The target is a bacterial protein annotated as an antibiotic biosynthesis monooxygenase. The site considered here spans a helical surface and the strands beside it, and the binder is a 118-residue nanobody (VHH). All structures and binding outcomes described here are computational predictions, and none comes from an assay.

Target sequence: MTGRRPVLAGLALAMLGGPAFAKEIGRVEELFPTYGLIGKMKAKPGMGPALVKILTAGAGEMPGCMAYLVAHEAKDPDAIWITELWDSKESHAASLKLPSVQEAIAKGRPMIAGFELSVETVPVIDTARN

Starting nanobody sequence: QWQLVESGGGLVQAGGSLRLSCTASGFTFSKVDMGWYRQTAGNEREWVAFINTDSNTNYADSVKGRFTISRDNAKNTVYLQMNSLKPEDTAVYYCAAWGSGIMSKDHWGQGTPVTVSS

Modelled complex:
């Protein structure tokens, strides 16, 4: 039922077999992101909200995507920050061929005035509320 | 330097057809995604059609079934075949090119006007 109750985590889990217990621990490690992206773009004046809508609509099922965070800069709705976490760089590259992603990219392009930041990151600690 | 030049626009009656061309130079054409967009006065540019480096395509709902995008990498040219034209298709049509992903810089042609009379 709950992950906090590793049912029989004590000696009982050891008795149930190391492979099953090791599997639970290994699953946590398998969910850790290995590839990240942080970007900031400027929408054309007044187009920030519409551009965010397009970018979030394209973020349906993207295999290997562990986080896709789109935000307005607090004092400038036309300044848009995107933070992404992926299980691998390859999963991110594959996402760029998805029809929904390609449509969002095509629809969004005329609303973009420019890019201010685009960096690849290597995640070290994932303490996101889970 | 990337250059994109549209041609093929003009005046056509409703129900008619036009074929737009966009010839590109200054970059490796086979490695960029291409699109057609259109713009009416006082409005933002609207996406019409997209073709990627693998020649996979997609279309805006308003033109699906009537317009066809294609590319000829040997001629560095992308085409938009526009059939069953409606007065609502009247706009300046632009081609655009970009690299991989949303964060790549895009490049635009100067546009070719299309007028569809009723």

Residues are numbered sequentially along each chain, not by an antibody convention. In the starting complex, the binder's CDR2 loop faces target Lys97, Gln102 and Glu103, while CDR3 gathers around target Arg109 and reaches the strands. Binder framework residues Tyr37, Arg45 and Trp47 lie along the helical surface near target Ala106 and Pro110. Each design makes one swap in the current lead, initially the starting nanobody, and is compared with that lead.

Design 1 changes binder aspartate 106 to glutamate. In CDR3, Asp106 lies against target Arg109 and forms a salt bridge with it. Where this swap is made, predicted affinity drops steeply, and the lead is unchanged. The variant has no reliable bound arrangement, so its contacts cannot be read. Since the charge is conserved, the extra methylene may be hard to accommodate.

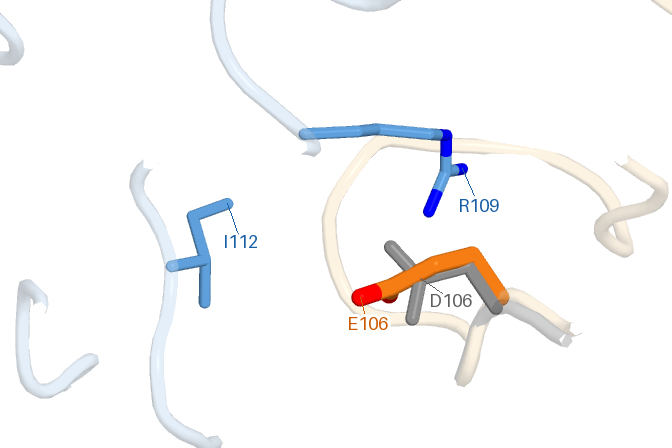
Aspartate 106 to glutamate beside target Arg109 and Ile112, with the old side chain gray, the new one orange and target residues blue. Here and below, any dashes link polar atoms that lie close in one sampled model; the description keeps to bonds found in a majority of the models.

Design 2 changes binder methionine 103 to phenylalanine. This CDR3 methionine rests on the target's strands at Gly39, Phe115 and Ser118. Per the model, binding moves upward, and the design becomes the current lead. Phe103 keeps those neighbors and adds target Lys40, Met41 and Ile82. A broad, rigid ring probably fills this largely nonpolar patch more completely than a flexible thioether chain.

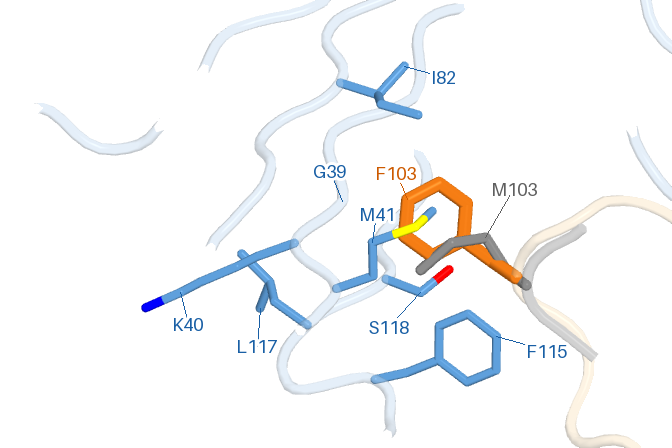
Methionine 103 to phenylalanine, with target Gly39, Lys40, Met41, Ile82, Phe115 and Ser118.

Design 3 changes binder isoleucine 102 to tryptophan. Ile102, also in CDR3, sits among target Met41, Leu55, Ile105 and Ile112. The computed verdict is roughly neutral for binding, and the lead keeps isoleucine. Tryptophan retains these partners and also reaches target Ala104 and Gly108. The hydrophobic pocket appears to accept a larger residue without rewarding the extra contact.

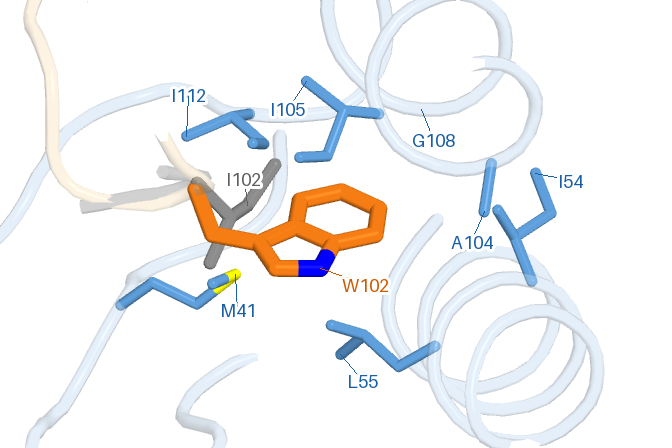
Isoleucine 102 to tryptophan, with target Met41, Leu55, Ala104, Ile105, Gly108 and Ile112.

Design 4 changes binder serine 104 to leucine. This CDR3 serine hydrogen-bonds to target Arg109 through both its backbone and its side chain. With leucine in place, expected affinity falls sharply, and the swap is discarded. The model cannot place this variant on the target with confidence. Loss of the hydroxyl, added bulk, or both could be responsible.

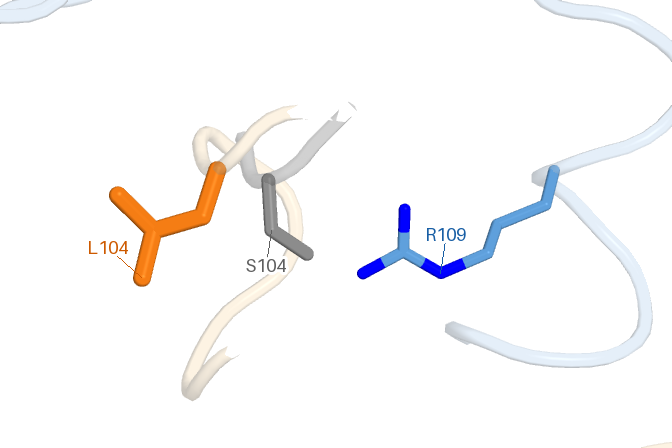
Serine 104 to leucine, beside target Arg109.

Design 5 changes binder phenylalanine 50 to aspartate. In the current lead, this CDR2 ring leans on target Gln102. Modelled binding moves far downward, so phenylalanine stays. No dependable complex emerges for the variant. A plausible explanation is that a short, charged side chain gives up the ring's packing surface and is costly to shield from water.

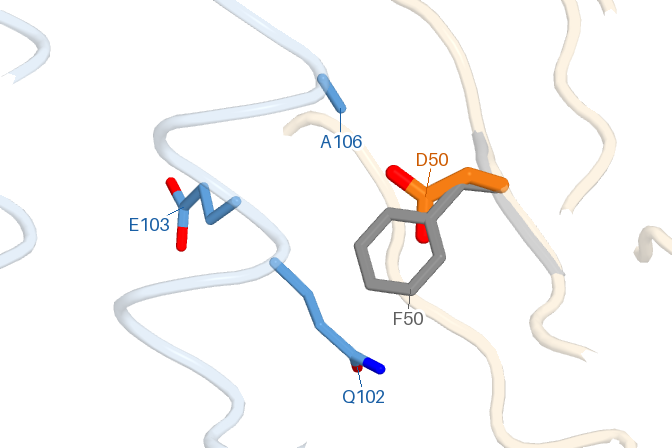
Phenylalanine 50 to aspartate, with the variant laid onto the earlier design's pose near target Gln102, Glu103 and Ala106.

Design 6 changes binder aspartate 54 to tyrosine. Asp54, in CDR2, forms a salt bridge with target Lys97. The predicted verdict is destabilizing for binding, and the lead stands. Tyrosine lies against the lysine but cannot pair with its charge. Binder Thr53 also loses its hydrogen bond to that lysine, and binder Trp98 its contact with target Ala106. Packing seems a poor substitute for the charge pair.

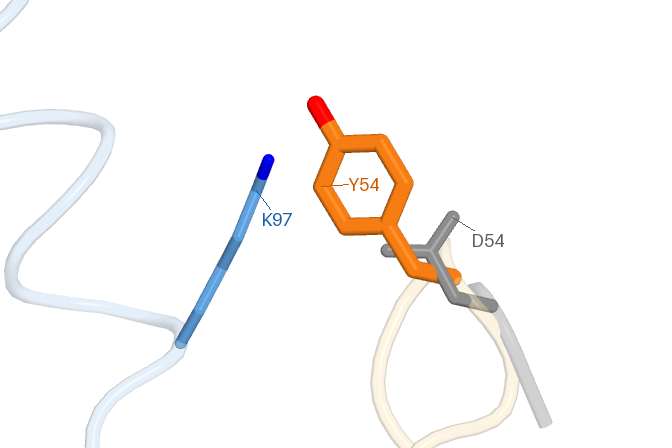
Aspartate 54 to tyrosine, beside target Lys97.

Design 7 changes binder aspartate 54 to tryptophan, again replacing the salt-bridge partner of target Lys97. Where this swap is made, predicted affinity declines, and aspartate is retained. The indole contacts the lysine, but the salt bridge and the hydrogen bond from binder Thr53 are both lost. Together, the two aromatic variants suggest that this lysine is better met by a carboxylate than by a ring.

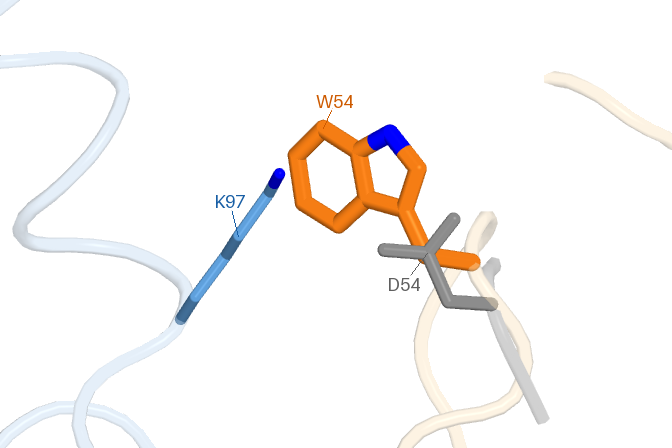
Aspartate 54 to tryptophan, beside target Lys97.

Design 8 changes binder isoleucine 102 to tyrosine, in the pocket formed by target Met41, Leu55, Ile105 and Ile112. Per the model, binding moves downward relative to the current lead, which is kept. Tyrosine touches the first three residues but not Ile112. Size alone is an unlikely cause, because tryptophan is tolerated. The cost may instead come from placing a hydroxyl in hydrophobic surroundings.

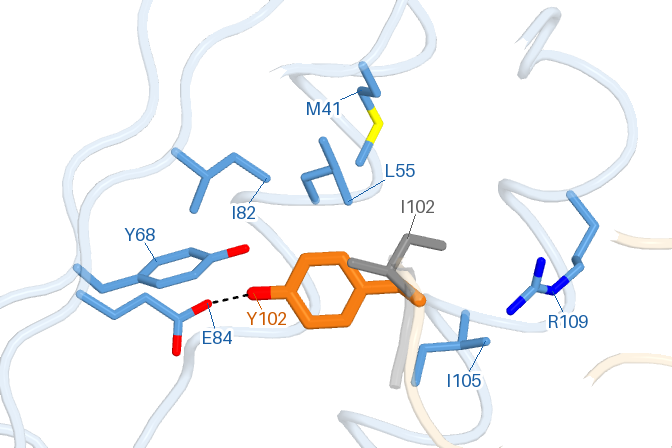
Isoleucine 102 to tyrosine, with target Met41, Leu55, Tyr68, Ile82, Glu84, Ile105 and Arg109.

Design 9 changes binder asparagine 52 to aspartate. In the current lead, this CDR2 asparagine only grazes target Lys97 and Gln102. The swap is computed to be stabilizing for binding, and the design takes over as lead, with Phe103 carried along. Asp52 forms a salt bridge with Lys97 and a hydrogen bond with Gln102, probably because it adds a complementary charge with little change in shape. The gain comes even though binder Asp106 loses its salt bridge to target Arg109.

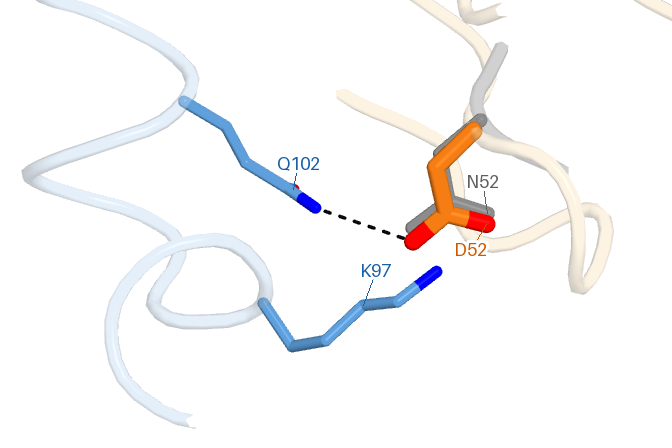
Asparagine 52 to aspartate, with target Lys97 and Gln102.

Design 10 changes binder serine 104 to threonine, at the position whose backbone and hydroxyl both bond to target Arg109. With this swap, predicted affinity is essentially preserved, and serine remains in the lead. Threonine makes the same hydrogen bonds. There appears to be room for an added methyl group on a residue that keeps the hydroxyl.

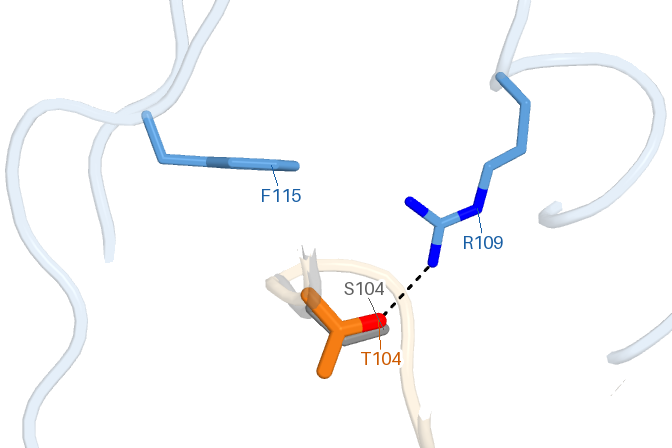
Serine 104 to threonine, with target Arg109 and Phe115.

Design 11 changes binder aspartate 52 to serine. Asp52 pairs with the charge of target Lys97 and hydrogen-bonds to target Gln102. Modelled binding moves steeply downward, and the lead keeps aspartate. Serine makes only slight contact with Gln102, and binder Thr53 no longer bonds to Lys97. The salt bridge from binder Asp106 to target Arg109 returns but does not compensate. Serine probably lacks both the charge and the reach that suit this position.

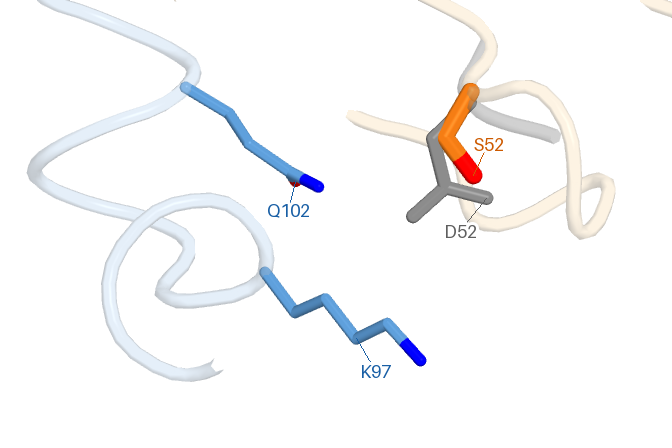
Aspartate 52 to serine, with target Lys97 and Gln102.

Design 12 changes binder tryptophan 98 to glutamate. This CDR3 tryptophan covers target Ile105, Ala106 and Arg109 on the helical surface. The predicted verdict is strongly destabilizing, and the swap is dropped. Glutamate gains a salt bridge with Arg109 but gives up the ring's packing. Binder Arg45 also loses contact with target Pro110, and binder Ser104 loses a hydrogen bond to Arg109. Broad nonpolar coverage seems to matter more here than another charge pair.

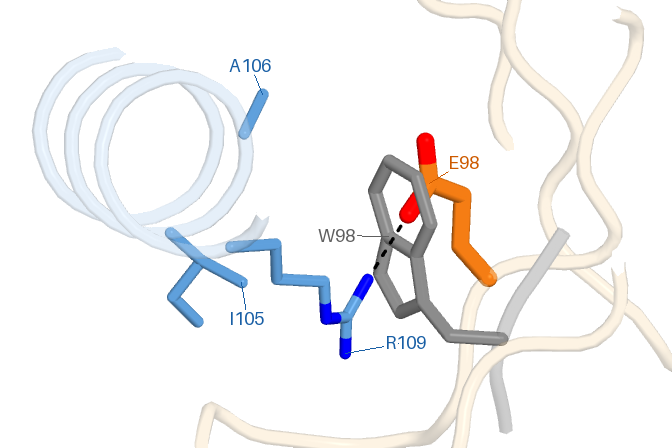
Tryptophan 98 to glutamate, with target Ile105, Ala106 and Arg109.

Design 13 changes binder asparagine 58 to leucine. In the current lead, this CDR2 residue makes only marginal contact with target Pro99 and Glu103. Where leucine replaces it, predicted affinity climbs, and the swap joins Asp52 and Phe103 in a new lead. Leu58 settles against target Pro99, Gln102 and Glu103. The proline ring and the methylene groups of the two polar residues likely offer a surface better suited to leucine than to an amide.

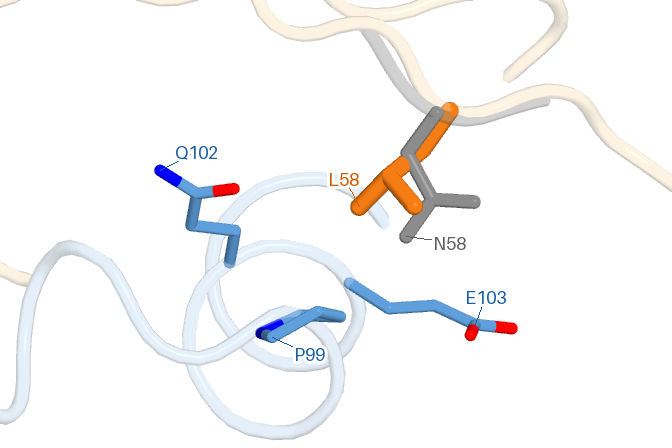
Asparagine 58 to leucine, with target Pro99, Gln102 and Glu103.

Design 14 changes binder serine 104 to methionine, again at the residue hydrogen-bonded to target Arg109. Per the model, binding moves far downward, and the lead is unchanged. Methionine merely brushes target Arg109 and Phe115, without the serine's hydrogen bonds, and binder Phe50 loses contact with target Ala106. Taken with leucine and threonine, this points to a need for a small, hydroxyl-bearing residue, although the effects of size and polarity are not separated.

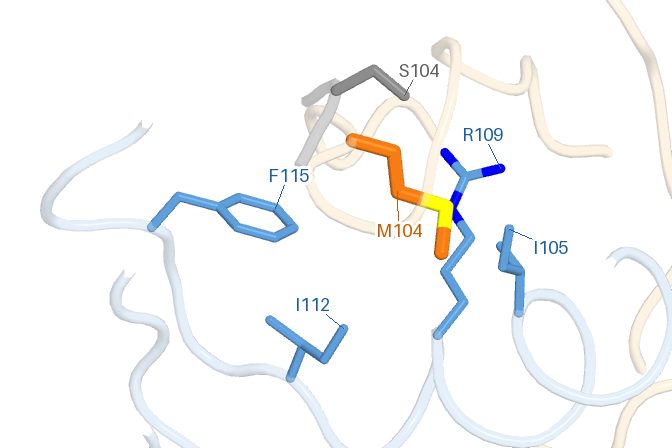
Serine 104 to methionine, with target Ile105, Arg109, Ile112 and Phe115.

Design 15 changes binder serine 100 to tryptophan. Ser100, in CDR3, lies just within reach of target Leu96. The swap is computed to be severely destabilizing for binding, so serine stays. Tryptophan finds no consistent partner on the target, and the contacts do not explain so large a loss. One possibility is that the bulky ring disturbs the conformation of the loop.

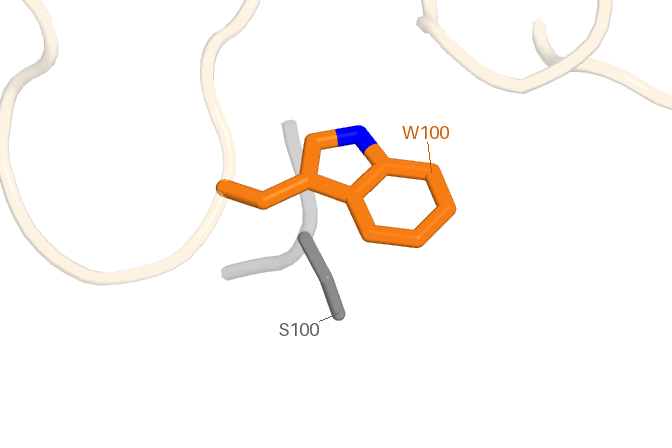
Serine 100 to tryptophan, with the old binder laid onto the new pose and no target residue close enough to be drawn.

Design 16 changes binder isoleucine 102 to leucine, among target Met41, Leu55, Ile105 and Ile112. Where this swap is made, expected affinity holds about level, and isoleucine is retained. Leucine keeps the first three contacts, loses Ile112 and adds a backbone hydrogen bond to target Arg109. Tyrosine also loses Ile112 yet fares worse, which supports the inference that its hydroxyl is what the pocket disfavors.

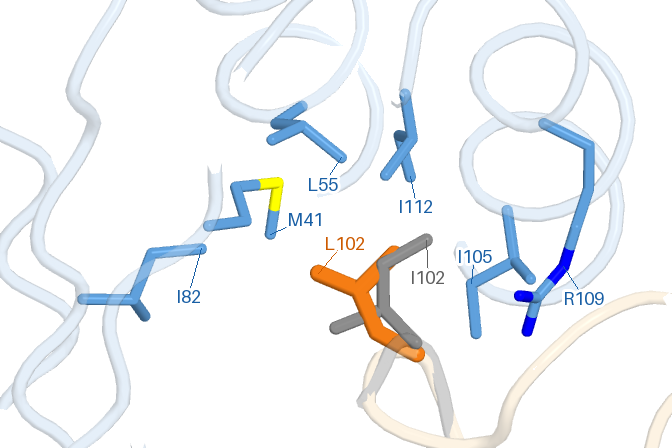
Isoleucine 102 to leucine, with target Met41, Leu55, Ile82, Ile105, Arg109 and Ile112.

The best of the series is design 13, which combines methionine 103 to phenylalanine, asparagine 52 to aspartate and asparagine 58 to leucine. It is predicted to bind far better than the starting nanobody, and its interface is modelled with confidence.

Final nanobody sequence: QWQLVESGGGLVQAGGSLRLSCTASGFTFSKVDMGWYRQTAGNEREWVAFIDTDSNTLYADSVKGRFTISRDNAKNTVYLQMNSLKPEDTAVYYCAAWGSGIFSKDHWGQGTPVTVSS

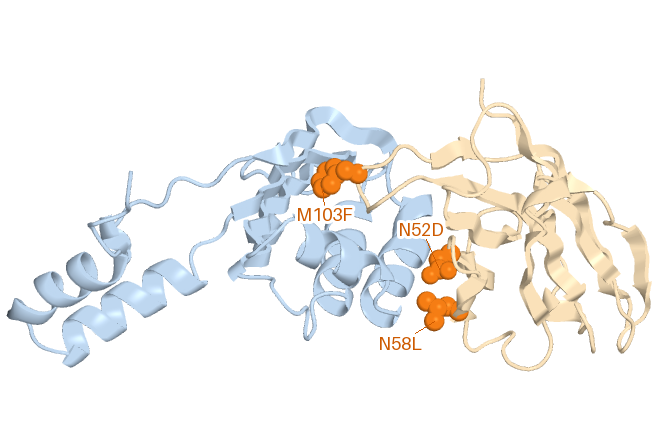
The whole final complex, with the target pale blue, the binder pale orange and the side chains that differ from the start as orange spheres.

For this target, the predictions favor a binder that combines hydrophobic packing with specific polar partners for target Lys97 and Arg109. In CDR3, they favor tryptophan at 98 over the helical surface, phenylalanine at 103 against the strands, and a hydrophobic residue at 102, where isoleucine, leucine and tryptophan perform similarly. Binder position 104 is best served by serine or threonine bonded to target Arg109. Aspartate is preferred to glutamate at binder position 106, although in the final complex it touches that arginine without a salt bridge.

In CDR2, the predictions favor aspartates at 52 and 54, which join binder Thr53 around target Lys97, with phenylalanine at 50 and leucine at 58 covering the adjacent helical surface. Binder framework residues Tyr37, Glu44, Arg45, Trp47 and Trp108 complete the modelled interface, but no swap tests them. The changes predicted to weaken binding, and so to avoid in the binder, are acidic replacements for the rings at 50 and 98, serine at 52, aromatic residues at 54, tryptophan at 100, tyrosine at 102, bulky nonpolar residues at 104 and the longer acid at 106.